Designing a minibinder against a Vibrio carboxymuconolactone decarboxylase family protein

The target is a carboxymuconolactone decarboxylase family protein from the Vibrio harveyi group.

Target sequence: MKEFGSLSERQRELISLNVANYNQCHYCVSGHTFSAKRIGLTLEECSDAQRGIAEDSGEQAMLFLSRTILERKGNISQDDIELAFYNGLTENQIIQVCAWTALNTFSNWVNNITKPKIDFPKIDII

Starting binder: SELTEEQKQQLWEIQQIVHAKLAEKIDEIAEKRSDKPDKNPRSAKSELASLFYELVEDVVDEFDDIGGNNPPILPILRQIFQSLVEFFTSFAKP

Predicted complex (target, then binder):
């Protein structure tokens, strides 16, 4: 992949799982685990992402930033952004983490309201 | 406050469309910035704010097109979208 500073498909799925766990969306956790497995993530990686954990330090920084955004309800401080830079994220990656977190929160909320039928293997919210 | 199954299906379908449009916009921003190793935190917040304002305008325009003549579903969509806008606007504030 030659995308300087962007998020990979793997990294987006890790964030999606973290966000779905935070927002307690059973449909989303199950769906993103299904998608993540199809692109090569293990069930352990998916479970860890739900907990906000990744083995790769850059991916760990992404999940930490995403969780901070969720906990602050979007009102992150300048210090939170500077910490993301210190942890090795590029400006583009910070923008992408913020945007992807927000997008998944929207989808999580709609799915929690509509409660669609889970048509893929059910995965517990940890 | 109980949605019919038809209303739930419509909300889910509209959410899929909104999700796809938001993901496309996020990809556009990522592509435009891929050659800029800029480490300025102020620039990152400003760019995300611009993304939110563009998304708000695009999605508002799409609600009228997607919703058509579905009055019972429209207030629910407005509440969800309003909450999303408030979430993103809070993030984008200086």
């Amino acid at each position: 992949m030659k995308e300087f500073g962007s998020l990979s498909e793997r990294q987006r799925e890790l964030i999606s799982l973290n966000v779905a766990n935070y927002n307690q969306c059973h449909y989303c956790v199950s769906g993103h685990t299904f998608s993540a497995k199809r692109i090569g993530l293990t069930l352990e990686e998916c479970s860890d992402a739900q907990r906000g954990i990744a083995e790769d330090s850059g991916e760990q920084a992404m999940l930490f930033l995403s969780r901070t955004i969720l906990e602050r309800k979007g009102n992150i401080s300048q210090d939170d952004i500077e910490l993301a830079f210190y942890n090795g994220l590029t400006e583009n990656q910070i923008i992408q983490v913020c945007a992807w977190t927000a997008l998944n929160t929207f989808s999580n909320w709609v799915n929690n309201i509509t409660k669609p039928k889970i048509d893929f293997p059910k995965i517990d919210i940890i | 406050s109980e949605l019919t199954e038809e209303q739930k299906q419509q909300l889910w379908e509209i959410q899929q469309i909104v999700h796809a449009k938001l993901a496309e916009k996020i990809d556009e921003i990522a592509e435009k910035r891929s050659d800029k190793p800029d480490k300025n935190p102020r620039s990152a917040k400003s760019e995300l704010a611009s993304l939110f304002y563009e998304l708000v305008e695009d999605v508002v325009d799409e609600f009228d097109d997607i919703g058509g003549n579905n009055p019972p579903i429209l207030p629910i969509l407005r509440q969800i979208f309003q909450s999303l806008v408030e979430f993103f606007t809070s993030f984008a504030k200086p």

Every structure here is computed, and every statement about binding comes from a prediction of the interface, not from a measurement.

The first candidate, with S34F and S90L in the binder, is predicted to be deleterious. Both serines only graze the target, S34 at its F4 and N92, and S90 at its K73–N75 loop. The mutant cannot be placed reliably, so neither larger side chain can be singled out, and the starting design remains the parent.

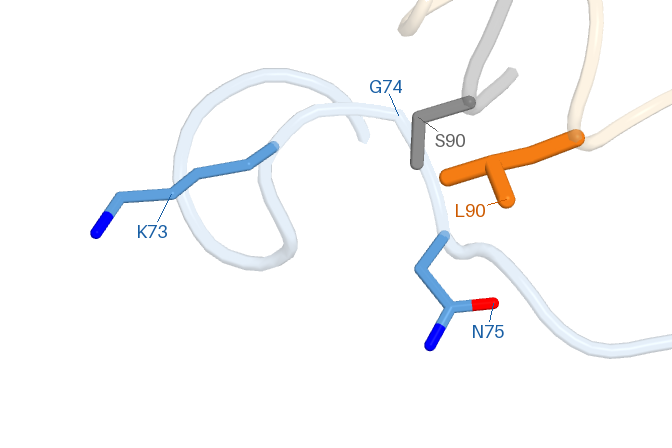
S90L beside target K73, G74 and N75, with the old side chain gray, the new one orange and target residues blue. Throughout, dashed lines are the polar contacts of just the one model drawn; the text counts only contacts that most of the models share.

Combining Q15I, R33A and L48P is predicted to be deleterious. In the parent, Q15 hydrogen-bonds to target S107 and N111, R33 forms a salt bridge with target E91, and L48 rests on target I95 and C98. No dependable pose emerges. The polar groups are gone, and proline may also disrupt the binder's second helix.

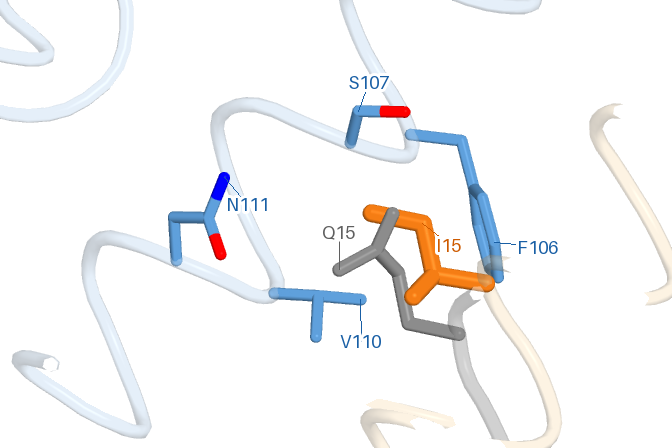
Q15I with target F106, S107, V110 and N111.

Q15K, K39V and F87I together are predicted to be beneficial, and this candidate becomes the parent. Like glutamine, K15 lies across target F106, S107 and V110 and hydrogen-bonds to N111, though the bond to S107 goes. Binder residue 39 moves from target F85 to E91, while I87 keeps target K73 but releases G74 and A102. These contacts offer no clear reason for the gain.

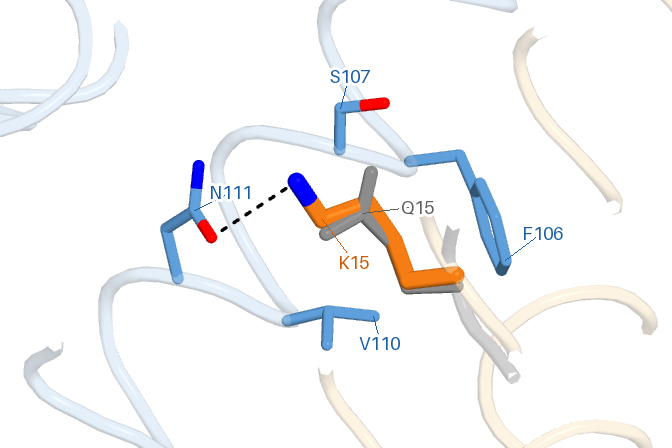
Q15K with target F106, S107, V110 and N111.

A candidate carrying H19M, L22W and the reversion I87F is predicted to be deleterious. M19 still covers target L103 but loses histidine's hydrogen bond to S107, a plausible cost. W22 adds a bond to the target's A99 backbone and F87 reaches target L70, yet the set as a whole falls short.

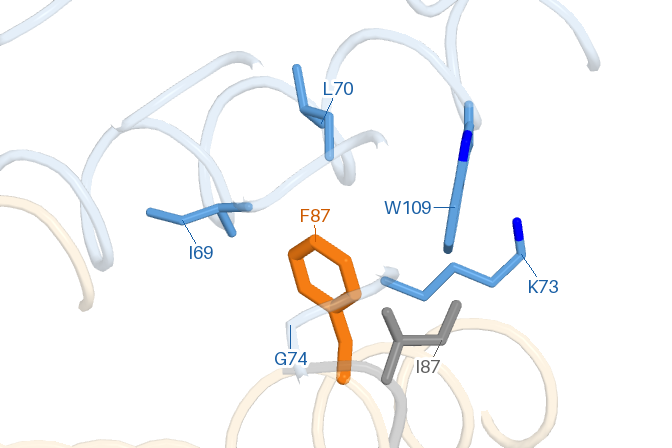
I87F with target I69, L70, K73, G74 and W109.

The combination A23G, P41F and L55F is predicted to be strongly deleterious. G23 largely gives up alanine's contact with target W100, and F55 loses leucine's contact with target A99. F41 trades target F85 and a backbone bond to Q78 for I81, E91 and I94. Poorer packing and a helix-loosening glycine may both contribute.

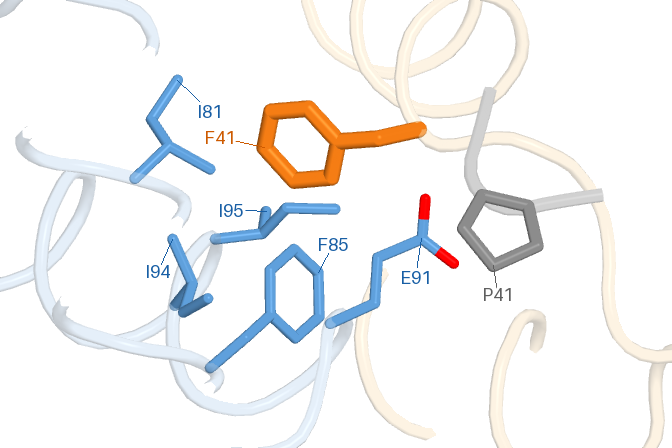
P41F near target I81, F85, E91 and I94, with the old binder laid onto the new pose.

A30D, L84I and P94N are jointly predicted to be beneficial and are carried forward. D30 gives up a backbone bond to target N92 but hydrogen-bonds to target S6, including its backbone, a natural role for a carboxylate. I84 adds target A102 to its contacts with T105, F106 and W109. N94 bonds to target N75, where proline had no stable partner. Any of these could help.

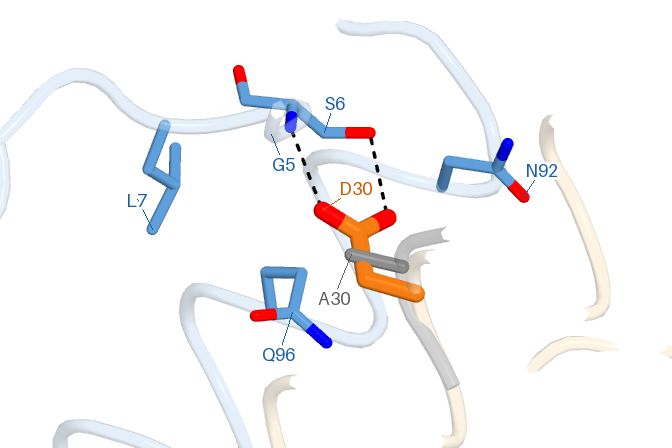
A30D with target G5, S6, L7, N92 and Q96.

Next, K15M with D30G and F81L is predicted to be strongly deleterious. M15 preserves the packing but cannot make lysine's bond to target N111, and G30 abandons target S6, bonding to N92 through its backbone instead. L81 still touches target F106, so the lost side-chain hydrogen bonds are the likelier explanation.

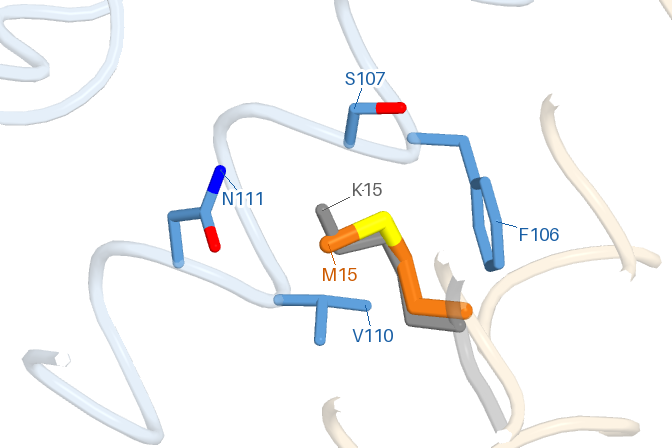
K15M with target F106, S107, V110 and N111.

D27K, I80Y and F91R are predicted to be strongly deleterious as a set, and the binder shifts on the target. K27 turns a salt bridge with target R12 into a meeting of like charges. Y80 leaves target F106, V110 and I113 for I69, G74 and A102. R91 finds no lasting partner, whereas phenylalanine sat against target G74, I76 and C98, a nonpolar patch that probably suits a charge poorly.

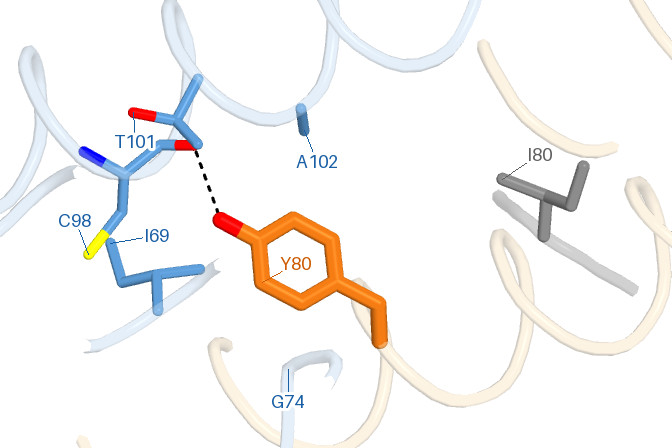
I80Y near target I69, G74 and A102, with the old binder laid onto the new pose.

The pair E47K and F88L is also predicted to be strongly deleterious. E47 has no persistent contact, and K47 only brushes target E91. L88 keeps target A102 but loses I69 and T101, while binder L48, F52 and I80 each shed some packing. The interface seems to loosen, but the responsible mutation is unclear.

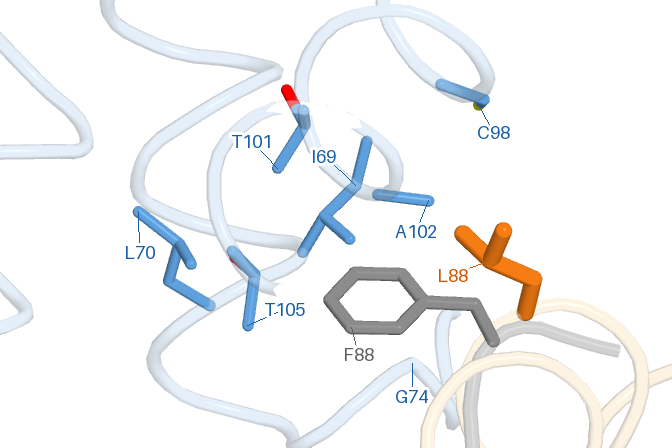
F88L with target I69, T101, A102 and nearby residues.

With K8E, S90R and F91Y, the candidate is predicted to be strongly deleterious and has no trustworthy pose. The mutations reverse a charge beside target T114, put a long cation near target K73, and add a hydroxyl to the ring that lay on target I76 and C98. Each is a possible cause.

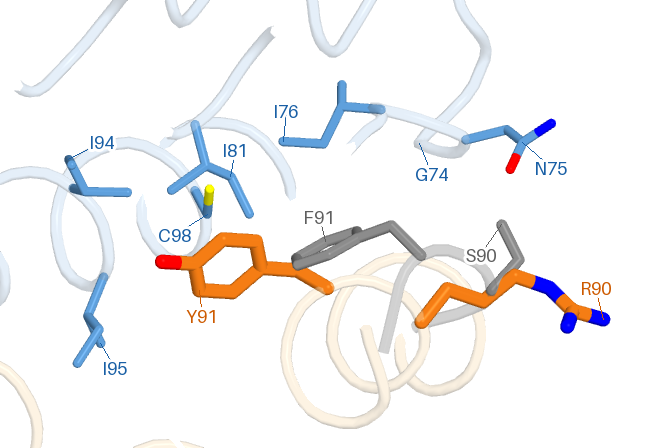
F91Y and S90R near target G74, N75, I76 and C98, with the variant laid onto the earlier design's pose.

S34L plus S90N is predicted to be beneficial, giving a new parent. Where the serines hardly reached the target, L34 now sits on its G5, and N90 lies along its G74 and N75 and hydrogen-bonds to the K73 backbone. Binder F91 also gains a backbone bond to target G74 and contact with I94. A short amide appears to fit this loop better than the leucine or arginine tried earlier.

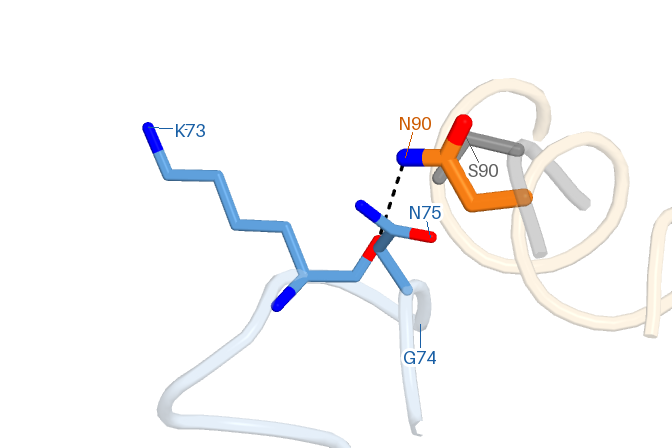
S90N with target K73, G74 and N75.

Introducing K15F, F88N and F91M is predicted to be strongly deleterious, and the complex cannot be modelled with confidence. F15 has no donor for target N111, N88 makes polar a side chain that covered target C98, A99 and A102, and M91 removes the ring from target I76, I94, I95 and C98. Their separate effects are unknown.

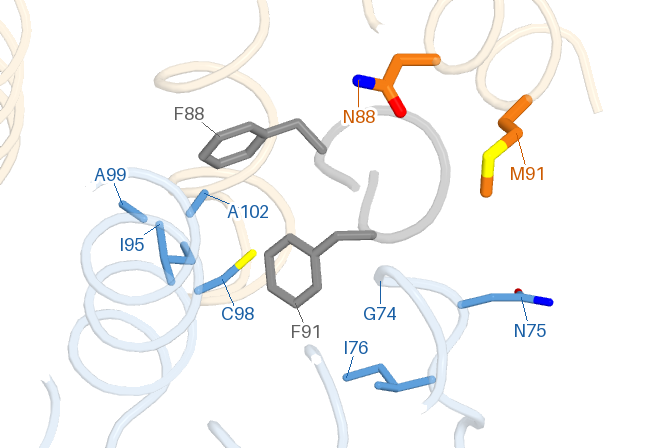
F91M and F88N near target I76, I95, C98 and A102, with the variant laid onto the earlier design's pose.

V18I, L34F and F91A in combination are predicted to be deleterious. I18 stays on target F106 and F34 on target G5. A91, however, touches only target G74 and N75, losing the backbone bond and vacating the hydrophobic patch, which is probably the main cost.

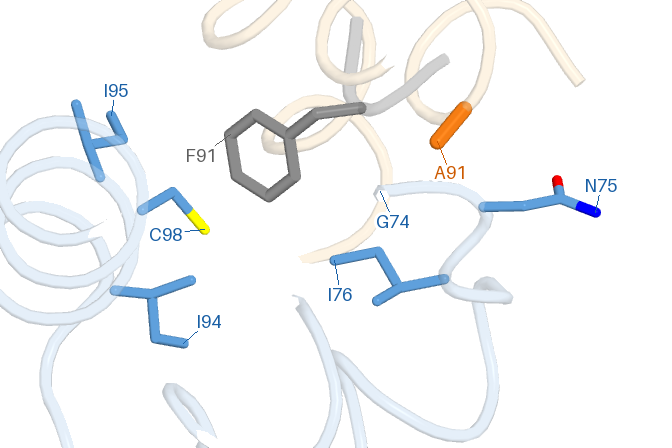
F91A with target G74, N75, I76, I94, I95 and C98.

The candidate with R33L, F81L and F88L is predicted to be beneficial and takes over as parent. L33 forfeits the salt bridge to target E91 and the bond to N92, but nestles against N92 and I95. L81 retains target F106, L88 retains only target A102, and binder I80 regains target V110. The contacts do not readily explain the gain. F81L and F88L both appeared in rejected candidates, so a failed combination need not condemn each member.

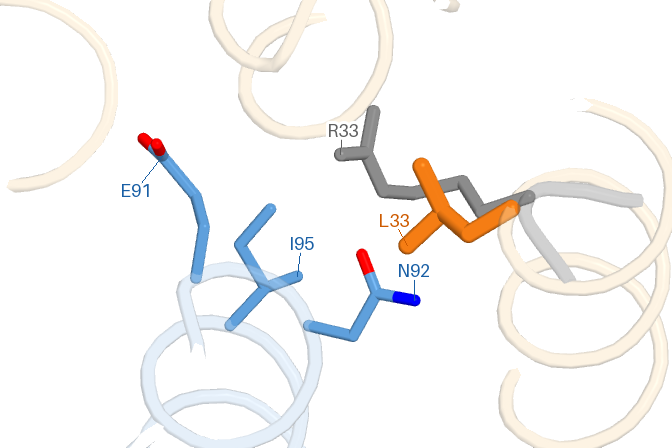
R33L with target E91, N92 and I95.

Together, K8L, F91I and N94L are predicted to be deleterious. L8 adds target I113 to T114. I91 stays on target I76 and C98 but loses I94, I95 and the G74 backbone bond. L94 swaps asparagine's bond to the target's I76 backbone for nonpolar contact, and binder N90 loses its bond to target K73. The new packing apparently cannot replace this hold on the loop.

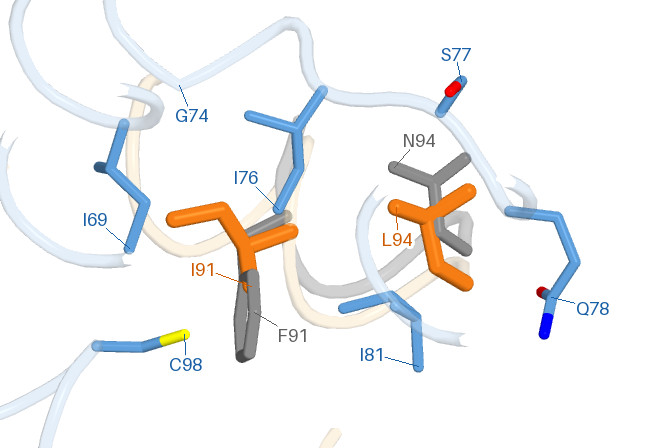
F91I and N94L with target G74, I76, S77, I81 and C98.

For H19F, N90H and F91H, the combined effect is predicted to be strongly deleterious. F19 reaches target W100 but cannot hydrogen-bond to S107, and H90 keeps only target N75. H91 bonds to the target's I76 backbone but leaves I94, I95 and C98, suggesting that a polar ring is a poor substitute there.

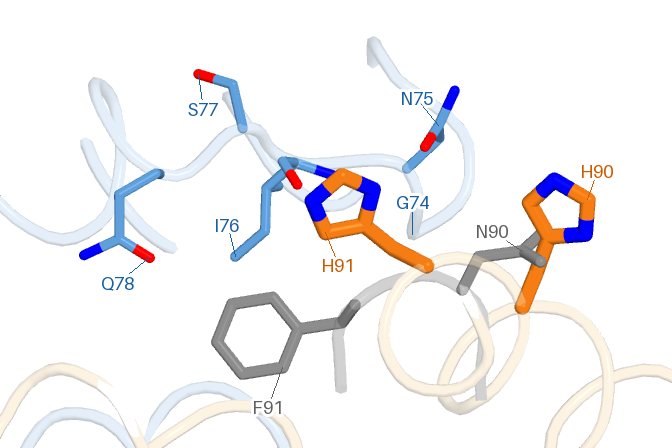
F91H and N90H near target G74, N75 and I76, with the old binder laid onto the new pose.

H19R, S83F and the reversion L88F are predicted to be deleterious. R19 preserves both the contact with target L103 and the bond to S107, F83 extends from target W109 to K73 and T105, and F88 recovers target C98 and A99. Binder L33 and I84 lose target I95 and W109, respectively. The extra bulk may unsettle these residues, though the contacts leave the cause uncertain.

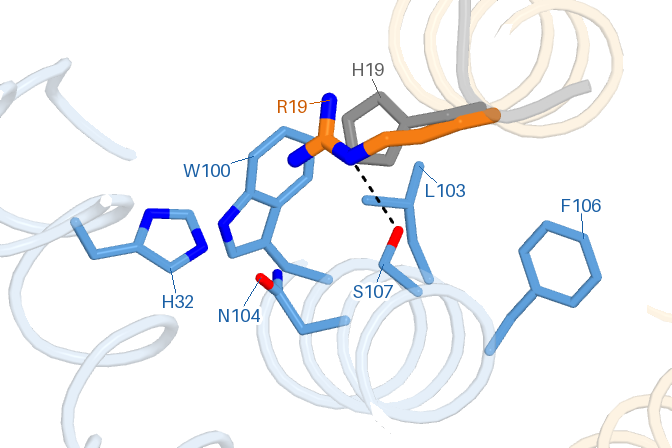
H19R with target L103, S107 and their neighbors.

E6K with D27Y is predicted to be neutral, so the parent stands. Binder residue 6 has no stable target contact either way. Y27 replaces the salt bridge to target R12 with a hydrogen bond and lies against R12 and W100, which may offset the lost charge pairing.

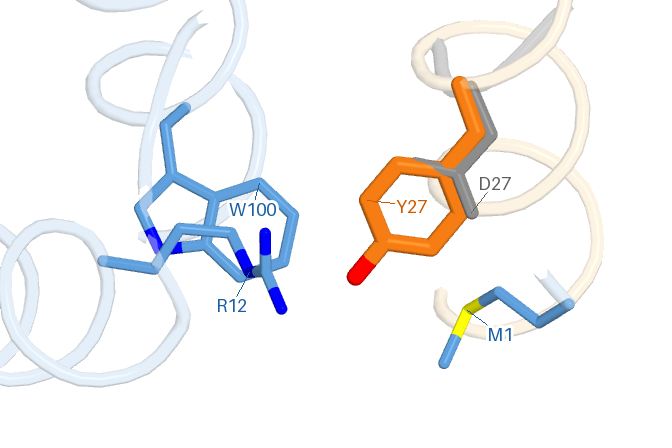
D27Y with target M1, R12 and W100.

The best design carries Q15K, A30D, R33L, S34L, K39V, F81L, L84I, F87I, F88L, S90N and P94N. It is predicted to bind far better than the start, with a confidently modelled interface.

Final binder: SELTEEQKQQLWEIKQIVHAKLAEKIDEIDEKLLDKPDVNPRSAKSELASLFYELVEDVVDEFDDIGGNNPPILPILRQILQSIVEILTNFAKN

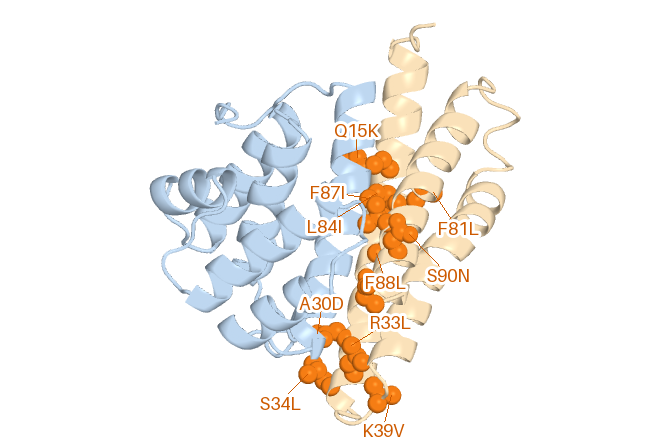
The final complex, with the target pale blue, the binder pale orange and side chains that differ from the start as orange spheres.

The predictions favor a hydrophobic center flanked by well-placed hydrogen bonds, although no mutation was tested alone. Binder V18, L22, I26, I80, L81, I84 and L88 provide aliphatic cover for the target surface formed by A99, A102, L103, F106, W109 and V110. Phenylalanine is favored at binder position 91, against target I76, I94, I95 and C98, and every candidate replacing it fares worse. Leucines suit binder positions 33 and 34.

Among the polar contacts, the models favor binder K15 for target N111, H19 for target S107, D30 for target S6, and asparagines at 90 and 94 for the backbone of the target's K73–I76 loop. Opposite target R12, binder position 27 accepts aspartate or tyrosine, while lysine looks unfavorable. The predictions argue against nonpolar residues at binder position 15, larger ones at 90, glycine or proline substitutions within helices, and bulk added merely to touch more of the target.